# Reshaping a nanobody against the strand of YebG

A protein strand poses a particular chemical problem. Its backbone offers hydrogen bonds to any partner that can line up with it, so a selective binder must also fit the side chains around it. Our target was the damage-inducible protein YebG from Gammaproteobacteria, where the site combined a short strand with neighbouring loops and helical residues. Our binder was a 126-residue nanobody. All the structures and binding outcomes here came from computation, and none was measured.

Target sequence: MAVTALYFSDRDGQDMALKNPDKMLFTTKAEADARDKMLELSEEIMVFLQRRVDNLPDELAEQCALAIAEERDLFQKALKKPELLNEDAE

Starting nanobody: QVQLQESGGGLVQAGGSLRLSCAASGNTFDIAIVGWYRQAPGKERELVASILFTGFTYYADSVKGRFTISRDNAKNTVYLQMNSLKPEDTAVYYCAASNELVIEGGKINLDPYDYWGQGTQVTVSS

Predicted starting complex, target first:
């Protein structure tokens, strides 16, 4: 069956998804849902960071939260082996 | 009102190439999506490739890596470059277009076409 639709997260929104199809448009709903859940986590991390870090500008908090949420699995493993966060850094 | 005219079909040997053209005329200002479909005898029509006004392209798995859809806005023409053709690609190829993307709840419909061309025959001999 040929693909009959493209999917995107409502958290990215229509305009952003159309402008950034490589990252925000998907051929399956499951992929779009997974991105939506990552963005949901990112929002919670942003709130957490701004509660715990005084004078953290919104833009920086958002960028940090997104970077962390995108690597949720890596961060989970790093709880036991912290060096994993930077193992591939060059 | 939009009229679509396909051209570029013909007979070609397996492994060869063809370039189909879909020229749009009439009230073409707001065309949001153009698609290429094909229909072999006795088979259902299938979407082959689409191009959105944003430049985003979609390809059916059966043609990925072999076919390329592109657009020349100055000529109001969409092209389908077909390389490495196989006998299985033999079909009547149709150009279709719509003035709107149908977008609902995080979903963009790729099959909302209002305007259809008359078709051009592509025959790939073995």
């Amino acid at each position: 069956m040929a693909v009959t639709a493209l999917y995107f997260s409502d958290r990215d929104g229509q305009d952003m998804a159309l402008k950034n199809p490589d990252k925000m448009l998907f051929t399956t709903k499951a992929e779009a849902d997974a991105r939506d859940k990552m963005l949901e986590l990112s929002e919670e991390i942003m709130v957490f960071l701004q509660r715990r870090v005084d004078n953290l500008p919104d833009e920086l908090a958002e960028q940090c939260a997104l970077a962390i949420a995108e690597e949720r699995d890596l961060f989970q493993k790093a709880l036991k082996k912290p060096e994993l966060l930077n193992e591939d850094a060059e | 009102q939009v009229q679509l005219q396909e051209s570029g079909g013909g007979l070609v040997q397996a492994g060869g190439s063809l370039r189909l053209s879909c020229a749009a005329s009439g009230n073409t200002f707001d065309i949001a999506i153009v698609g290429w479909y094909r229909q072999a005898p006795g088979k259902e029509r299938e979407l082959v490739a689409s191009i959105l006004f944003t430049g985003f392209t979609y390809y059916a798995d059966s043609v990925k890596g072999r076919f390329t859809i592109s657009r020349d806005n100055a000529k109001n023409t969409v092209y389908l470059q077909m390389n490495s053709l196989k006998p299985e690609d033999t079909a009547v190829y149709y150009c279709a277009a719509s003035n709107e993307l149908v977008i609902e709840g995080g979903k963009i419909n790729l099959d909302p076409y209002d305007y259809w061309g008359q078709g051009t025959q592509v025959t790939v001999s073995s």

Numbering runs sequentially along each chain, without an antibody scheme. Target residues are labelled as such, and all others belong to the nanobody.

At the start, G106, I108 and L110 in CDR3 made backbone hydrogen bonds with target F8, L6 and T4, respectively. CDR2 added side-chain contacts with target V3, L6, L18, P21 and L25. A script chose the mutations, and each trial was built on, and compared with, the best design so far.

## Trial 1: L52V/Y58A/L101F/G105Y

We began with L52→V/Y58→A/L101→F/G105→Y. In CDR2, L52 had grazed target L18 and Y58 had rested on target V3. In CDR3, L101 had leaned on target L18 and G105 had brushed target D10.

Predicted affinity fell. The variant could not be placed reliably, so contacts offered no explanation.

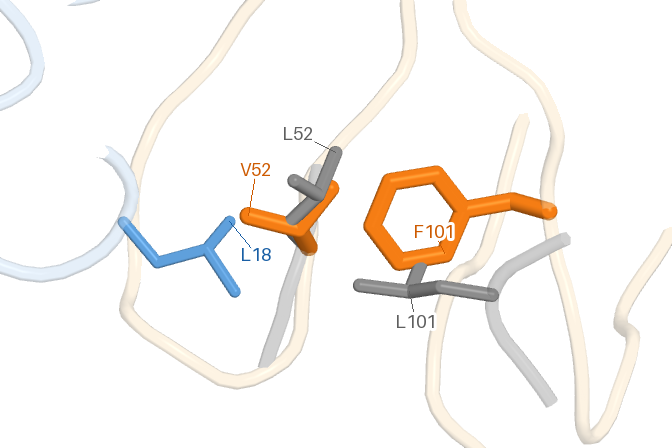
L101→F and L52→V near target L18, overlaid on the earlier pose, with old side chains gray, new ones orange and target residues blue. Each close-up shows one of several predicted models, with close polar atoms joined by dashes; some don't hold up in repeat predictions, and the text doesn't count them.

## Trial 2: L52N/Y58R/G106R/K107R

Next came L52→N/Y58→R/G106→R/K107→R. Besides the same two CDR2 positions, this changed G106, paired with the backbone of target F8, and K107, lying against target A5 and Y7.

The variant was inferior by the score, and its position was uncertain. Three arginines may have suited this largely uncharged surface poorly.

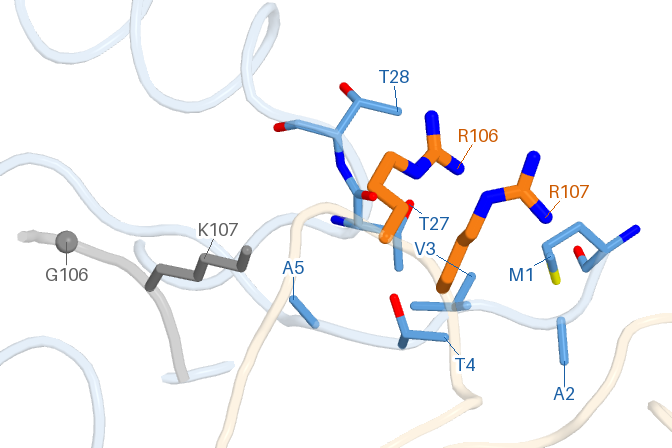
G106→R and K107→R overlaid on the earlier pose, with target M1 to A5, T27 and T28.

## Trial 3: G106S

G106→S stood alone, at a residue that had held target F8 only through its backbone.

This was predicted to strengthen binding. Serine kept the hydrogen bond and added packing against target F8. A small side chain probably supplied extra contact while limiting the flexibility that glycine allows. S106 was carried forward.

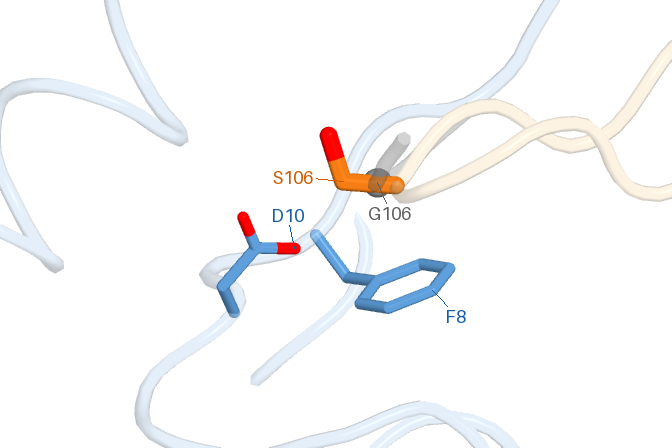
G106→S with target F8 and D10.

## Trial 4: F56S/S106T/N109P/D111E

In F56→S/S106→T/N109→P/D111→E, the CDR2 residue F56 had covered target L6, P21 and L25. S106 had engaged target F8, while N109 and D111 had skimmed target T4.

Predicted affinity fell sharply, and no dependable pose emerged. Proline may have distorted the pairing stretch of CDR3, but it was not tested alone.

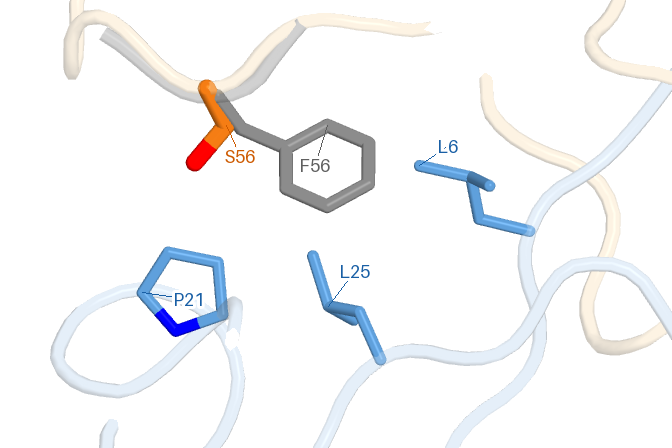
F56→S overlaid on the earlier pose, with target L6, P21 and L25.

## Trial 5: F53Y/F56G/K107A/N109I

The set F53→Y/F56→G/K107→A/N109→I involved both loops. F53 had lacked a steady contact, and F56 had covered target L6, P21 and L25. K107 had met target A5 and Y7, and N109 had grazed target T4.

Predicted affinity rose, and all four mutations stayed. I109 now packed against target V3, which Y58 had left, and A107 still reached target Y7. Y53 only brushed target L18, as G56 did target P21. Elsewhere, T54 gained a hydrogen bond to the backbone of target L18, and framework L47 met target T4.

Losing the ring at 56 may have let CDR2 settle differently, and isoleucine was a natural partner for a valine. No single mutation could take the credit.

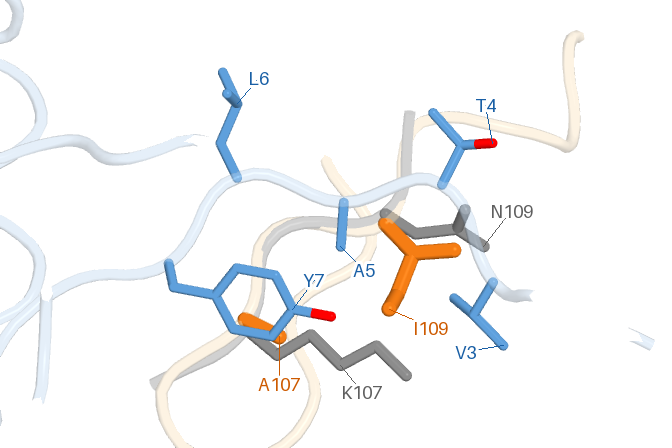
K107→A and N109→I beside target V3 to Y7.

## Trial 6: Y58S/I103Q/S106L/L110Y

Y58→S/I103→Q/S106→L/L110→Y replaced four contacting residues. Y58 had by now rested on target T4 and L6, I103 on target F8 and Q14, and S106 on target F8. L110 had spanned target T4, A5 and L6.

The design was far inferior by the score. The pose shifted, S58 made no steady contact, and Y110 missed target A5. Q103 kept its partners, L106 also reached target D10, and the backbone bonds at 106 and 110 survived. Pairing alone was apparently not enough.

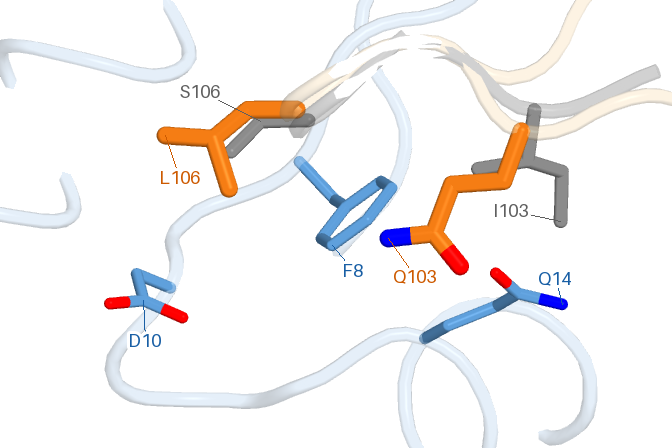
S106→L and I103→Q with target F8, D10 and Q14.

## Trial 7: T54L

T54→L altered a CDR2 threonine that had both packed on target L18 and hydrogen-bonded to its backbone.

Predicted affinity was lower. Leucine touched target L18 and K19, but had no hydroxyl for the hydrogen bond, and L47 lost target T4. The polar link was probably worth more than the added nonpolar surface.

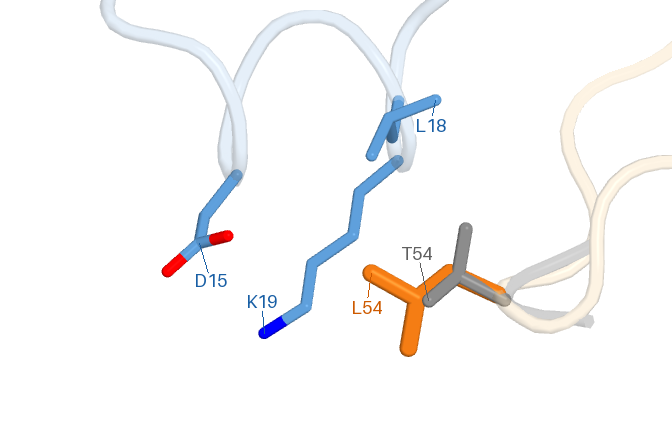
T54→L with target D15, L18 and K19, the old binder overlaid on the new pose.

## Trial 8: Y58F/G105D/I108N/D111P

Then came Y58→F/G105→D/I108→N/D111→P. Y58 had lain on target T4 and L6, and G105 had grazed target F8. I108 had nestled among target F8, L18 and L25, while D111 had hydrogen-bonded to target T4.

These mutations were predicted to impair binding severely, and the placement was unreliable. A polar amide among three hydrophobic side chains was one plausible cause, and proline's constrained backbone another.

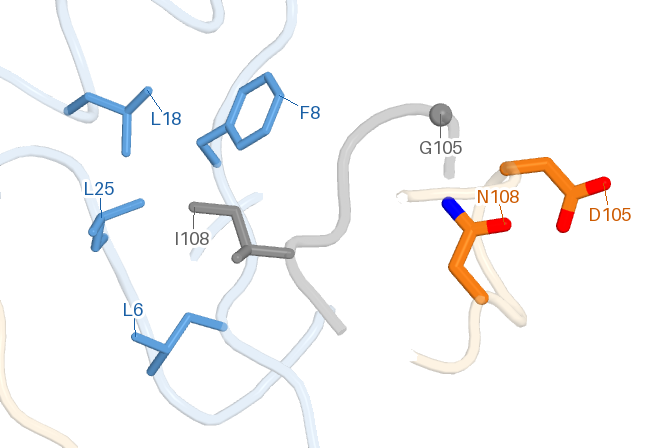
I108→N and G105→D overlaid on the earlier pose, with target L6, F8, L18 and L25.

## Trial 9: T57W/Y58K/I103R/S106T

Before T57→W/Y58→K/I103→R/S106→T, T57 had brushed target L6, and Y58 had contacted target T4 and L6. I103 and S106 had shared target F8, with I103 also reaching target Q14.

Predicted affinity was much lower. With no trustworthy pose, we could only suspect the two charges introduced at packing positions.

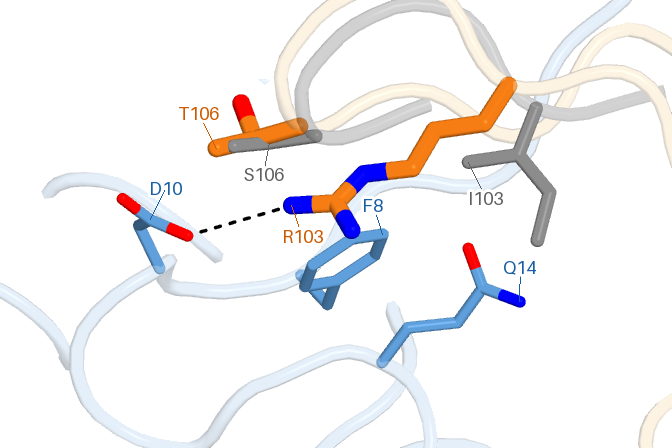
S106→T and I103→R with target F8, D10 and Q14.

## Trial 10: D30N/I33L/V102T/P112V

D30→N/I33→L/V102→T/P112→V changed two residues in CDR1 and two in CDR3. None had touched the target steadily.

The result was superior by the score and became the best design so far. The replacements made no steady contacts either, but D111 gained a hydrogen bond to the backbone of target T4. Removing the neighbouring proline may have let it adjust, although the four effects could not be separated.

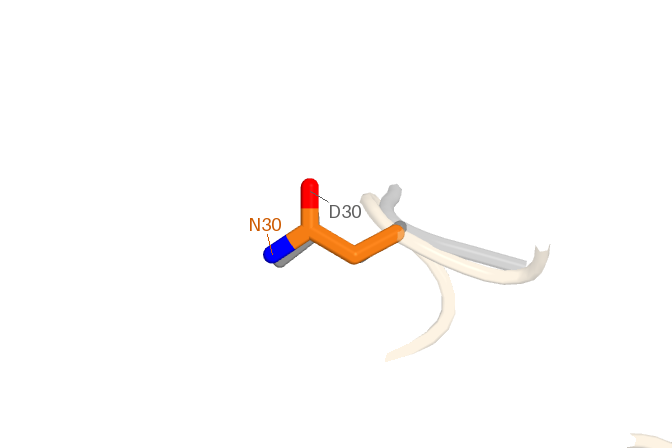
D30→N, with no target residue close enough to be drawn.

## Trial 11: L52I/Y58F/L110V/D111G

We moved to L52→I/Y58→F/L110→V/D111→G. L52 had skimmed target L6, L18 and L25. Y58, L110 and D111 had converged on target T4, with L110 extending to target A5 and L6.

Predicted affinity was essentially unchanged, and the set was not adopted. F58 and V110 preserved their predecessors' contacts, and G111 bonded to target T4 backbone to backbone. I52 stayed peripheral, and L101 lost target L18. In this combination, the tyrosine hydroxyl and aspartate side chain appeared dispensable.

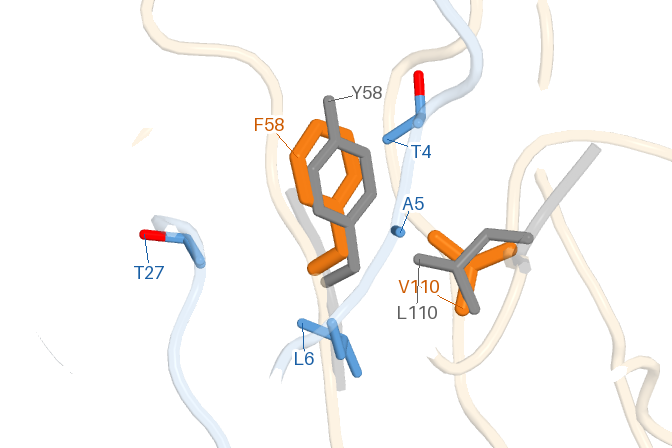
L110→V and Y58→F with target T4, A5, L6 and T27.

## Trial 12: G55Y/L101I/S106F/I108V

With G55→Y/L101→I/S106→F/I108→V, two residues grew and one shrank. G55 had grazed target P21, L101 had met target L18, and S106 had met target F8. I108 had bridged target F8, L18 and L25.

Predicted affinity fell steeply. V108 kept its backbone bond and target F8, but no longer reached the two leucines. Y55 packed on target P21 and bonded to the backbone of target L18, while T54 lost its hold there. I101 kept its contact, and F106 added target D10. These peripheral gains probably could not repay the lost central packing.

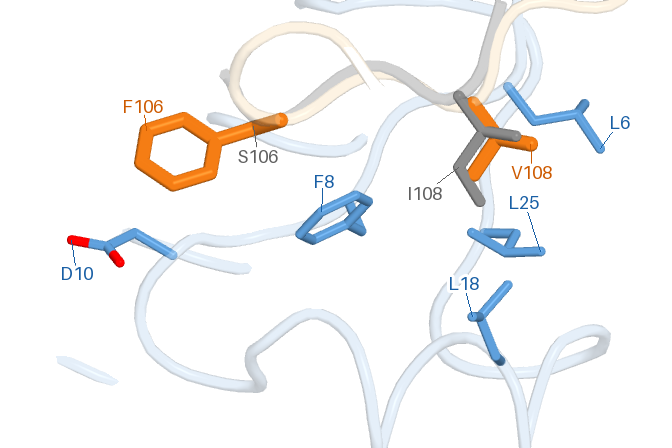
I108→V and S106→F with target L6, F8, D10, L18 and L25.

## Trial 13: G56Y/S106L/L110Q/D111Y

In G56→Y/S106→L/L110→Q/D111→Y, G56 had only brushed target P21. S106 had paired with target F8, and L110 and D111 with target T4.

The combination was predicted to weaken binding greatly and yielded no credible pose. Added bulk at both ends of the pairing stretch may have hindered its fit.

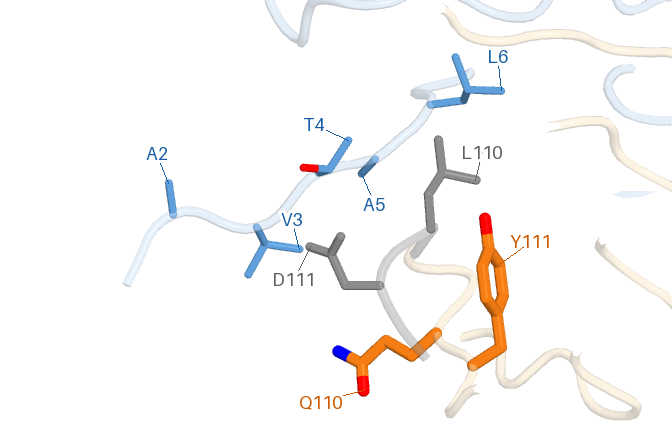
L110→Q and D111→Y overlaid on the earlier pose, with target A2 to L6.

## Trial 14: I108F

I108→F changed only the residue that had paired with target L6 and sat among target F8, L18 and L25.

Predicted affinity held about level, so isoleucine remained. The ring preserved those contacts and reached target Q14, but I103 lost target F8 and Q14. Phenylalanine seemed to take over part of I103's job, with little net gain.

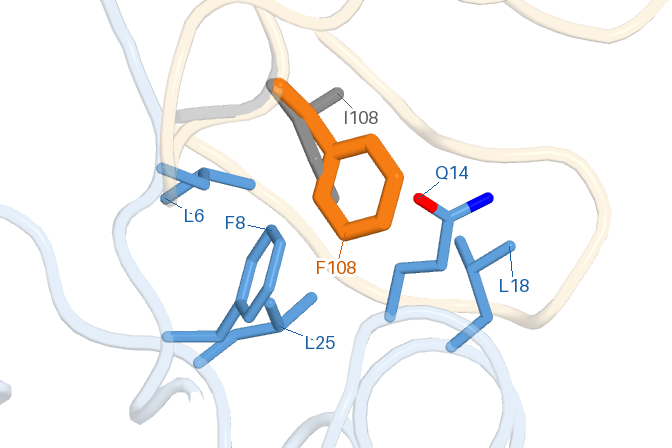
I108→F with target L6, F8, Q14, L18 and L25.

## Trial 15: Y53Q/T54I/Y58R/I108L

Next was Y53→Q/T54→I/Y58→R/I108→L. Y53 had grazed target L18, T54 had bonded to it, and Y58 had rested on target T4. I108 had filled the hydrophobic cluster.

The variant was markedly inferior by the score and had no settled placement. Isoleucine at 54 lacked the hydroxyl, as leucine had, but the other mutations may also have mattered. Leucine at 108 could not be judged separately.

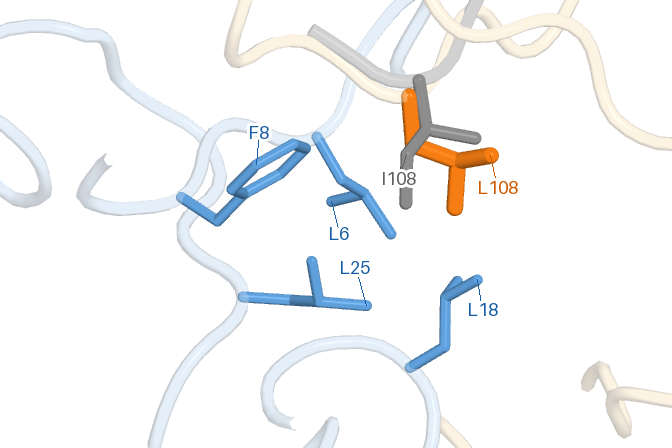
I108→L with target L6, F8, L18 and L25.

## Trial 16: I108A

I108→A shortened the side chain lying against target F8, L18 and L25 to a methyl group.

Predicted affinity dropped a long way. Alanine merely skimmed target L6, Y7 and F8, and even the backbone bond to target L6 disappeared. This suggested that hydrophobic packing at 108 helped hold the strands together.

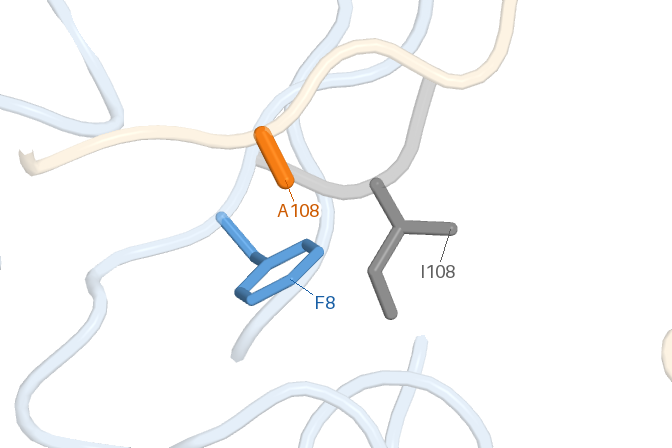
I108→A with target F8, the old binder overlaid on the new pose.

## Trial 17: Y58Q/S106F/A107L/D111V

Y58→Q/S106→F/A107→L/D111→V affected contacts along the strand. Y58 and D111 had touched target T4, S106 target F8, and A107 target Y7.

Predicted affinity was far lower. No reliable pose was found, leaving the cause unresolved among the four.

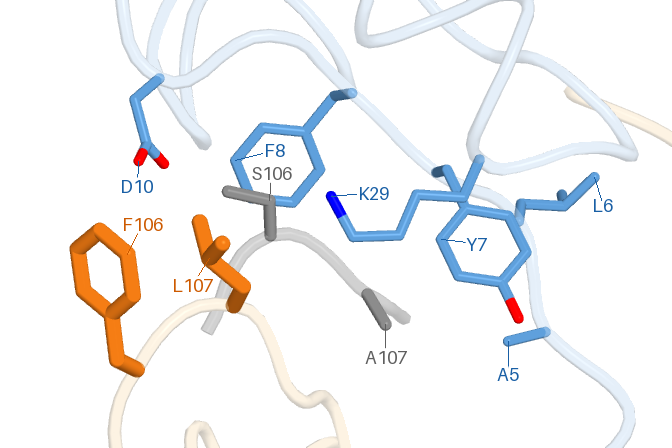
A107→L and S106→F overlaid on the earlier pose, with target A5 to F8, D10 and K29.

## Trial 18: T54K/A107L/I108H/D111Y

Before T54→K/A107→L/I108→H/D111→Y, T54 and D111 had bonded to the backbone at target L18 and T4, respectively. A107 had met target Y7, and I108 the hydrophobic cluster.

Binding was predicted to weaken substantially, and the position was again uncertain. Histidine may have been too polar for the cluster, though both flanking hydrogen bonds were also at risk.

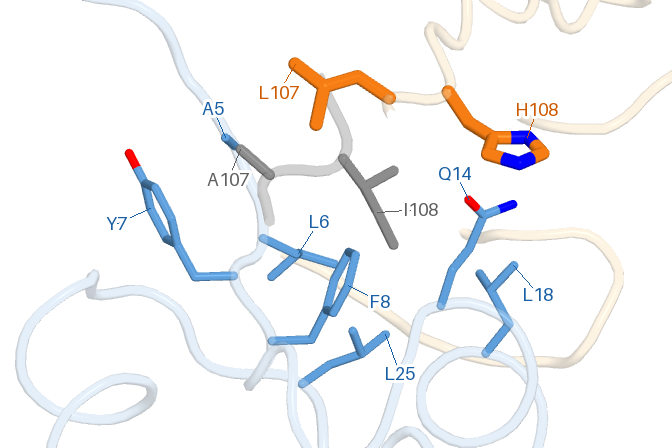
I108→H and A107→L overlaid on the earlier pose, with target A5 to F8, Q14, L18 and L25.

## Trial 19: D111V

D111→V replaced just the aspartate that had packed on target T4 and bonded to its backbone.

This was predicted to impair binding heavily, and no convincing pose remained. Since glycine had been tolerated in trial 11, lost charge seemed an insufficient explanation. Branched valine may have crowded the site or resisted a backbone shape open to aspartate and glycine.

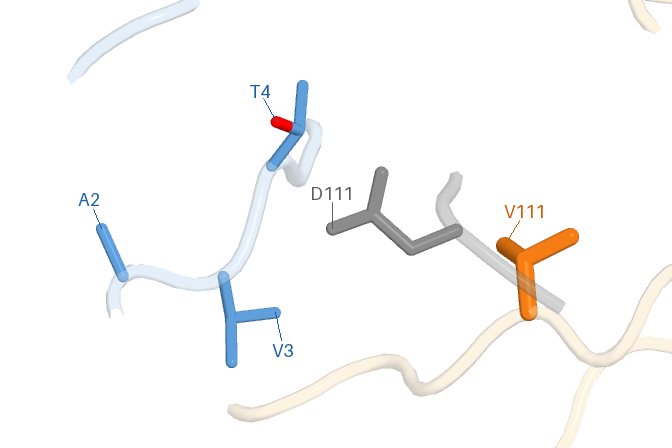
D111→V overlaid on the earlier pose, with target A2, V3 and T4.

## What the target asked of a binder

The best design overall came from trial 10 and carried D30→N/I33→L/F53→Y/F56→G/V102→T/G106→S/K107→A/N109→I/P112→V. Its predicted affinity was far higher than the starting design's, and its modelled interface was moderately confident.

Final nanobody: QVQLQESGGGLVQAGGSLRLSCAASGNTFNIALVGWYRQAPGKERELVASILYTGGTYYADSVKGRFTISRDNAKNTVYLQMNSLKPEDTAVYYCAASNELTIEGSAIILDVYDYWGQGTQVTVSS

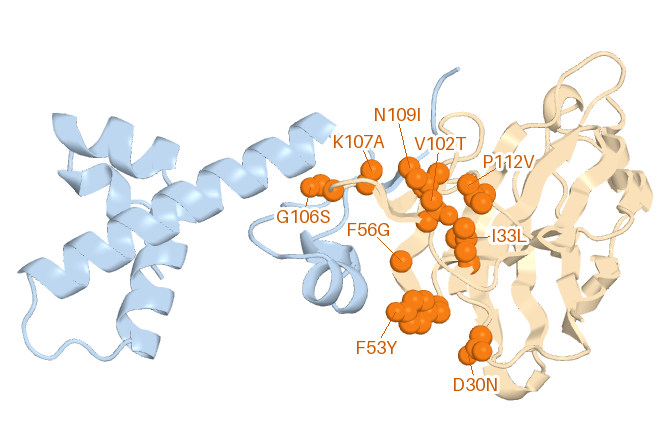
The final complex, with the target pale blue, the binder pale orange and side chains differing from the start as orange spheres.

The predictions favored a CDR3 that paired with the target's backbone, through 106, 108 and 110 to target F8, L6 and T4. Position 108 needed a large hydrophobic side chain, isoleucine or phenylalanine, to reach target F8, L18 and L25. L101 and I103 bordered that cluster.

Serine was preferred to glycine at 106, while larger residues there appeared only in losing combinations. A107 met target Y7, I109 met target V3, and leucine or valine served at 110. Around target T4, the better designs had an aromatic ring at 58 and aspartate or glycine at 111. In CDR2, threonine at 54 supplied a hydrogen bond to the backbone of target L18.

The clearest things to avoid, according to the predictions, were alanine at 108, valine at 111 and leucine at 54. Charged or polar replacements at the hydrophobic contacts also fared poorly, though they were only ever tried alongside other mutations.